# Side-chain changes in a minibinder for a bacterial macro domain

The target was a bacterial macro domain-containing protein, possibly represented by a single domain.

Target sequence: MKRVSARYIDKLADNEIFVFGSNTQGAHGGGAAKMAMNFGAIYGKPFGLQGKTFAIPTIDYTKSGKMSIESIKEYVDKFLDFTKENKDKKFLVTEIGCGIAGFKVSDIAPLFKEAIKDKYDNVYLPQSFIDYLMK

Its site consisted mostly of loops, spanning Q25 to G30, Y43 and G44, I59 and Y61 to K66, and I100 and A101. N23 in a strand and M37 in a helix completed it.

The starting binder had 63 residues and could not be placed on the target with confidence.

Starting sequence: DEFYERRNALSAEMMAFGKKHEEGYELADELLESVYLNAEDPAKREKILAEYKKKFAELKAAN

All structures and binding effects described here were computed, and none was measured. Each variant changed the binder and was compared with the reference, the best design up to that point.

## 1. Y25S, Y36A and A39R

With Y25S and Y36A in helix 2 and A39R in a loop, predicted binding was weaker. The changes removed two aromatic rings and added a positive charge, but neither design had a reliable pose from which to assign a cause.

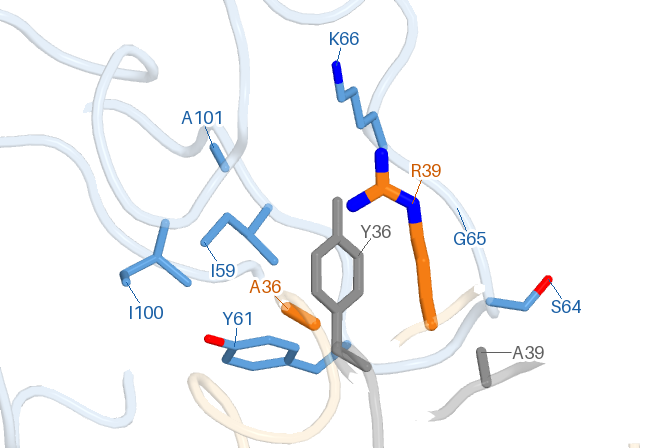
Y36A and A39R near target I59, Y61, S64 and I100, with old side chains in gray, new ones in orange and target residues in blue. Each close-up shows one of several predicted models, with close polar atoms joined by dashes; a bond that most other predictions lack is treated as absent in the text.

## 2. E22R

E22R left predicted binding about the same. Reversing the charge of this loop residue did not settle the binder on the target.

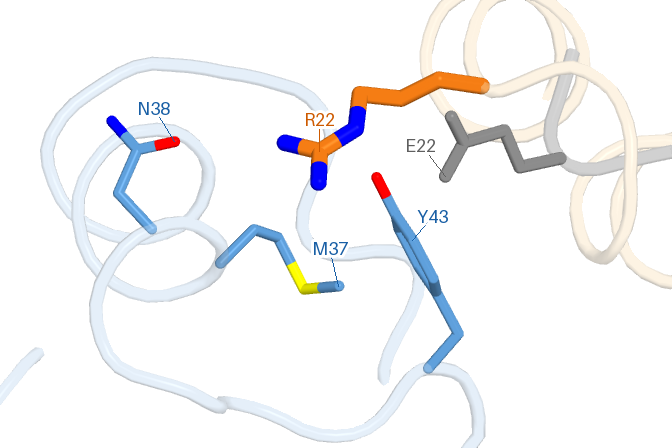
E22R with target M37, N38 and Y43.

## 3. M15I

M15I, in helix 1, came out roughly level in the prediction. Exchanging a flexible hydrophobic side chain for a branched one left the pose uncertain.

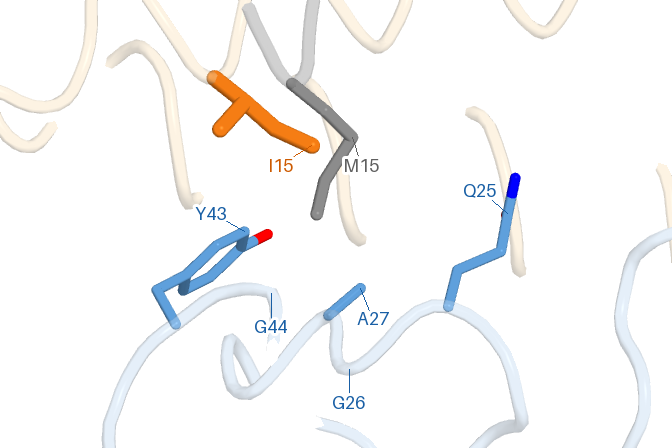
M15I with target Q25, A27 and Y43.

## 4. M15Y, Y25L and E26D

The variant carrying M15Y, Y25L and E26D was predicted to bind worse. Helix 1 gained a ring, while helix 2 lost one and had an acidic side chain shortened. There were no dependable contacts to explain the decline.

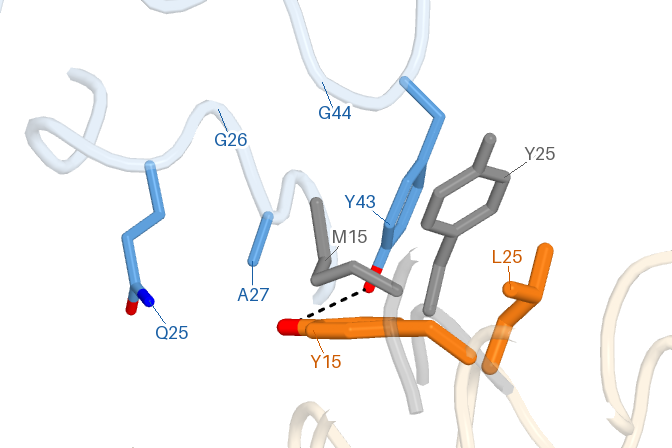
M15Y and Y25L with target Q25, A27 and Y43.

## 5. L32F, E33K and Y36F

Together, L32F, E33K and Y36F made little difference to predicted binding. Helix 2 gained a ring, reversed a charge and lost a hydroxyl, and the binder's placement stayed unresolved.

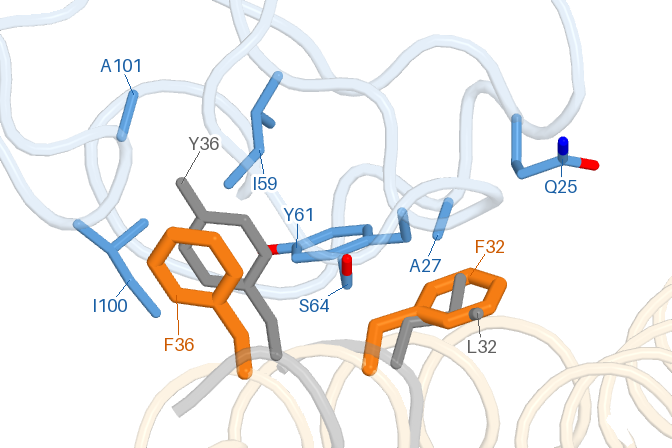
Y36F and L32F with target Q25, I59, Y61 and I100.

## 6. E33R

With E33R, the binder was about as likely to bind as before, by the model. A positive charge alone at this helix 2 position yielded no defined interface.

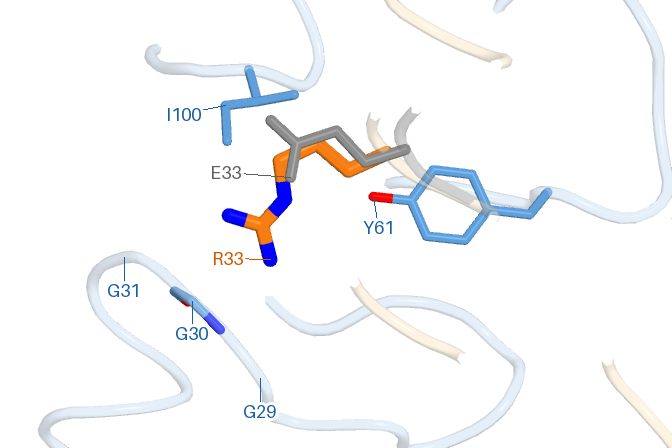
E33R with target G30, Y61 and I100.

## 7. L32Q

L32Q was expected to leave affinity essentially unchanged. A polar amide replaced a hydrophobic side chain in helix 2, but the pose remained doubtful. The starting design was still the reference.

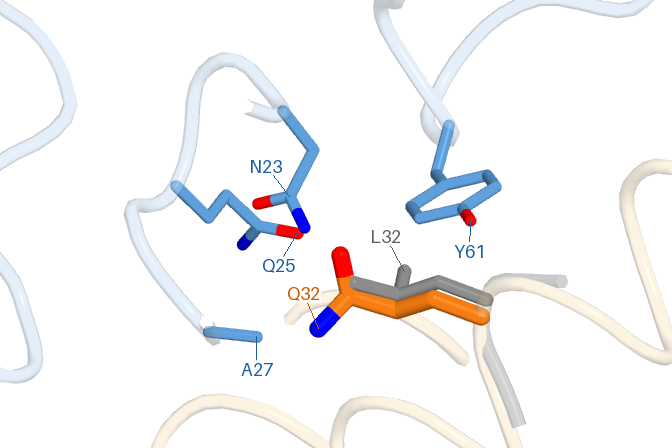
L32Q with target N23, Q25, A27 and Y61.

## 8. Y25R

Y25R made predicted binding far stronger. The binder now adopted a credible pose, with R25 in helix 2 lying against target Y43. Arginine can rest both its long chain and its flat, charged tip on an aromatic ring, which may have anchored the helix. This variant became the reference.

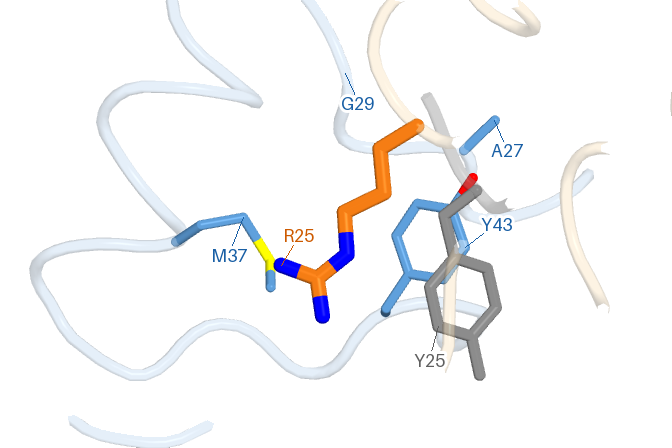
Y25R with target A27, M37 and Y43.

## 9. G18V

G18V fell far behind in the prediction. G18, in helix 1, had only grazed target Y43, and with valine the binder no longer had a reliable pose. So slight an original contact did not explain the size of the loss.

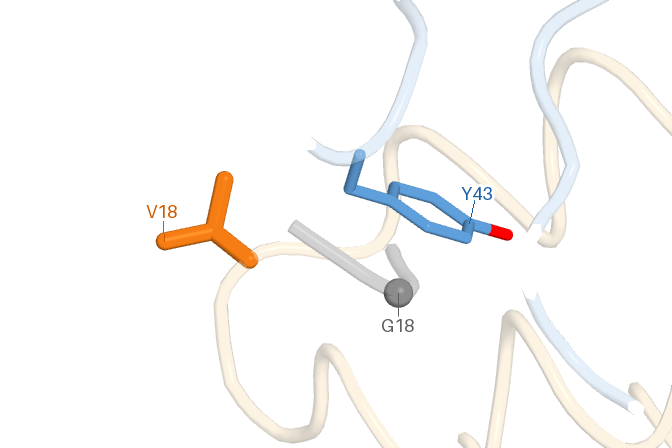
G18V with target Y43, the variant laid onto the earlier design's pose.

## 10. S11E

The S11E variant was much less likely to bind, by the model. S11, in helix 1, had made marginal contact with target Q25, and glutamate left the whole pose uncertain. A longer, charged side chain may have been hard to accommodate there.

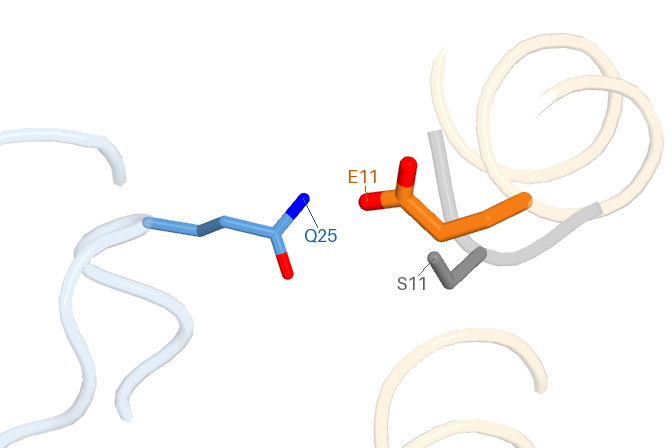
S11E with target Q25.

## 11. L32Q

Made on the reference containing R25, L32Q was predicted to bind better. Both leucine and glutamine packed against target Y61, and the gains appeared in helix 1. Binder Y4 met target K63, binder R7 formed a hydrogen bond to target Q25, and binder N8 formed one to the backbone of target T62.

The change had been neutral in variant 7, so its benefit apparently depended on the pose established with R25. Q32 was carried forward.

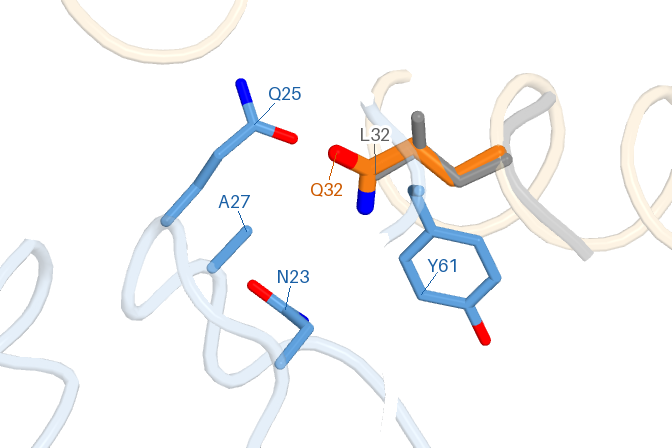
L32Q with target N23, Q25, A27 and Y61.

## 12. Q32M

Q32M was expected to reduce affinity sharply. Methionine kept the contact with target Y61, but binder Y4 lost target T62 and K63, and binder R7 lost its hydrogen bond to target Q25. Since leucine and methionine both trailed glutamine, the polar amide probably helped seat the binder in a way that hydrophobic contact alone did not.

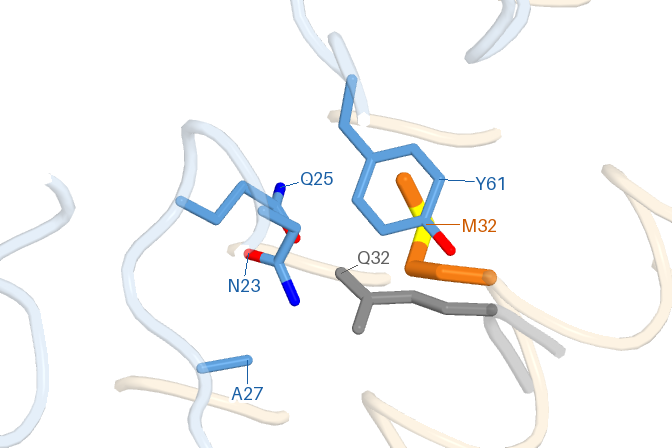
Q32M with target N23, Q25, A27 and Y61.

## 13. M15I, D29N and Q32M

The combination of M15I, D29N and Q32M came out behind in the prediction. M15 had covered target Q25, A27 and Y43, whereas I15 reached only Y43. In helix 2, N29 touched target G29 and G30 but lacked the aspartate's hydrogen bond to the G30 backbone. M32 stayed against target Y61.

The pose shifted, bringing binder E26 against target K34 and separating binder Y4 from target T62, K63 and S64. The loss was smaller than with Q32M alone, so the effects did not appear simply to accumulate.

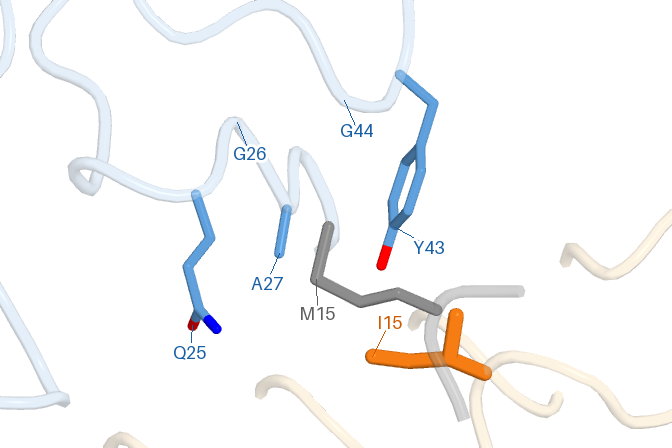
M15I with target Q25, A27 and Y43.

## 14. D29N

Predicted binding was weaker with D29N alone. Asparagine still packed on target G29, but the hydrogen bond to the target G30 backbone disappeared, as did the one from binder N8 to target T62. A new hydrogen bond from binder Q32 to target Q25 and a contact between binder A39 and target S64 did not compensate. Aspartate's charged carboxylate was probably the better partner for a backbone NH in this glycine-rich loop.

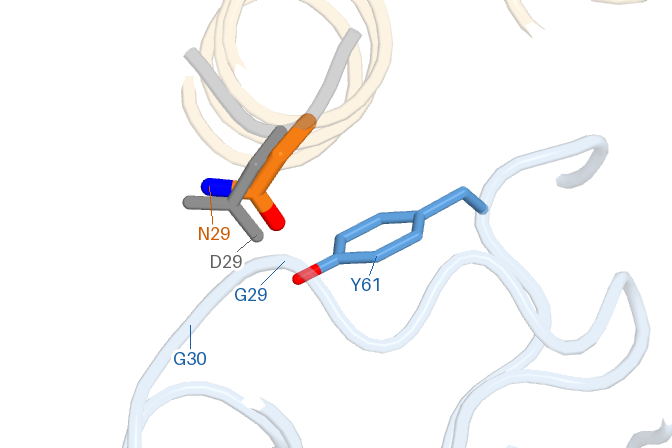
D29N with target G29, G30 and Y61.

## 15. Y4L, R25Y and Q32L

With Y4L, R25Y and Q32L, the binder was predicted to bind far worse. The replaced residues had contacted target T62 to S64, Y43 and Y61, respectively, and no trustworthy pose remained without them. Both earlier gains had been reversed, so the effect of Y4L could not be separated.

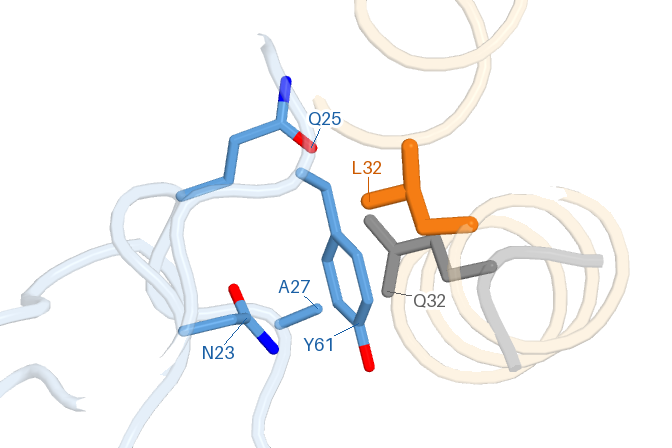
Q32L with target N23, Q25, A27 and Y61.

## 16. G18I, E26W and A28M

G18I, E26W and A28M together were expected to enhance affinity. G18 and A28 had scarcely reached target Y43. Now I18 packed against that ring, and M28, in helix 2, against target A27. W26 made no consistent target contact and gave up the salt bridge from E26 to target K34. Binder R7 also lost its hydrogen bond to target Q25.

Added hydrophobic packing may have outweighed these polar losses, though no single change could be credited. Position 18 evidently could hold a larger side chain in this setting, despite the G18V result. All three changes entered the reference.

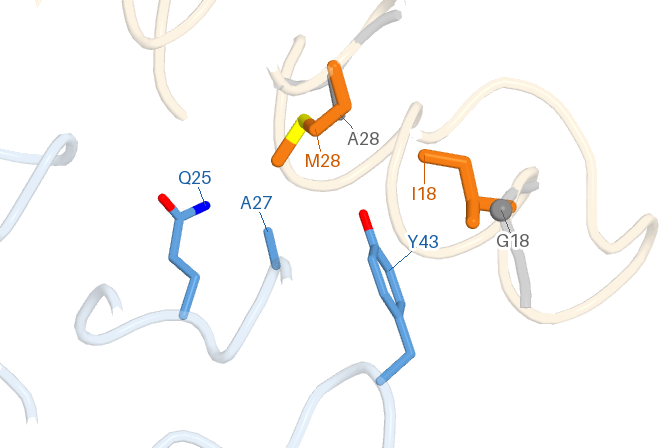
A28M and G18I with target Q25, A27 and Y43.

## 17. Y4E, I18V and D29E

Y4E, I18V and D29E made predicted binding much weaker. E4 traded the tyrosine's packing along target T62 to S64 for a hydrogen bond to S64, while V18 still met target Y43. The longer E29 stayed against target G29 but formed hydrogen bonds to target N23 and Y61 instead of the G30 backbone.

Binder M28 gained contact with target Q25, but binder R7, M15 and Y36 lost their packing on target Y61, A27 and A101, respectively. The new hydrogen bonds apparently could not offset these scattered losses.

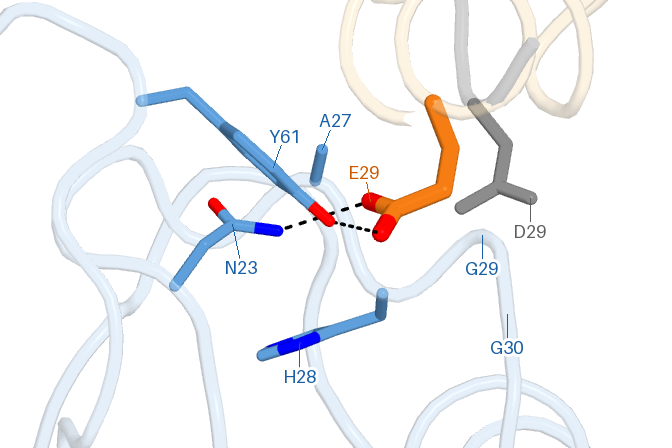
D29E with target N23, G29, G30 and Y61.

## 18. Y4L

On its own, Y4L put the binder far behind in the prediction. Tyrosine had spanned target T62, K63 and S64, whereas leucine touched only K63, and binder S11 lost its hydrogen bond to target Q25. The broad ring probably held the start of helix 1 against this loop in a way the smaller side chain could not.

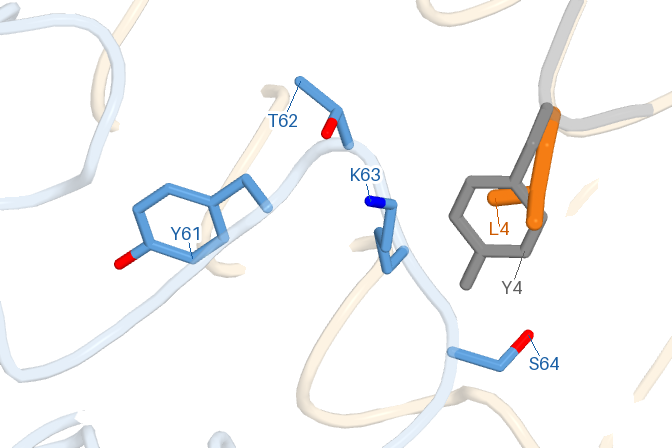
Y4L with target Y61, T62, K63 and S64.

## Best design and what the target favored

Variant 16 was the best overall, carrying G18I, Y25R, E26W, A28M and L32Q. Its predicted binding was far stronger than that of the start, and its interface was modelled with confidence.

Final sequence: DEFYERRNALSAEMMAFIKKHEEGRWLMDELQESVYLNAEDPAKREKILAEYKKKFAELKAAN

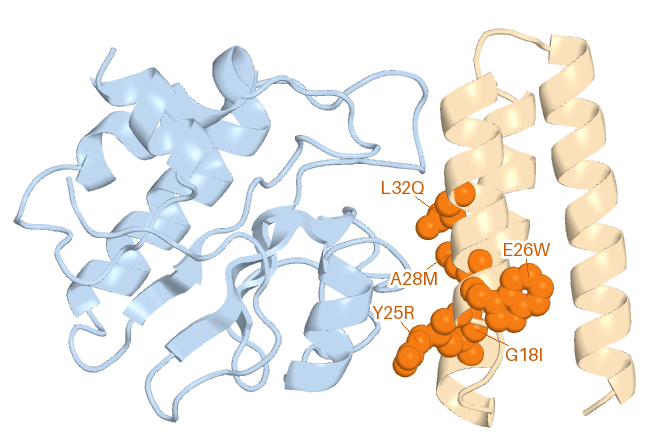
The final complex, with the target in pale blue, the binder in pale orange and side chains that differ from the start as orange spheres.

The predictions favored a binder that engaged the target's loops with both helices. Single changes supported arginine at 25 against target Y43, tyrosine at 4 along target T62 to S64, and glutamine at 32 beside target Y61. They also supported aspartate at 29 for the target G30 backbone and a small serine at 11, which ended in a hydrogen bond to target Q25.

Hydrophobic binder residues M15, I18 and M28 covered the target surface from Q25 and A27 to Y43, although their individual contributions were not established. Binder R7 and N8 formed hydrogen bonds to the backbone of target Y61 and T62. Binder Y36 packed among target I59, Y61, I100 and A101, with binder E33 and L37 also meeting I100, but these contacts were not tested in a settled pose.

The predictions argued against leucine at 4, glutamate at 11, valine in place of glycine at 18, tyrosine at 25, asparagine at 29, and leucine or methionine at 32. They favored judging each change across the whole interface, since a side chain could keep its own contact while others were lost some distance away.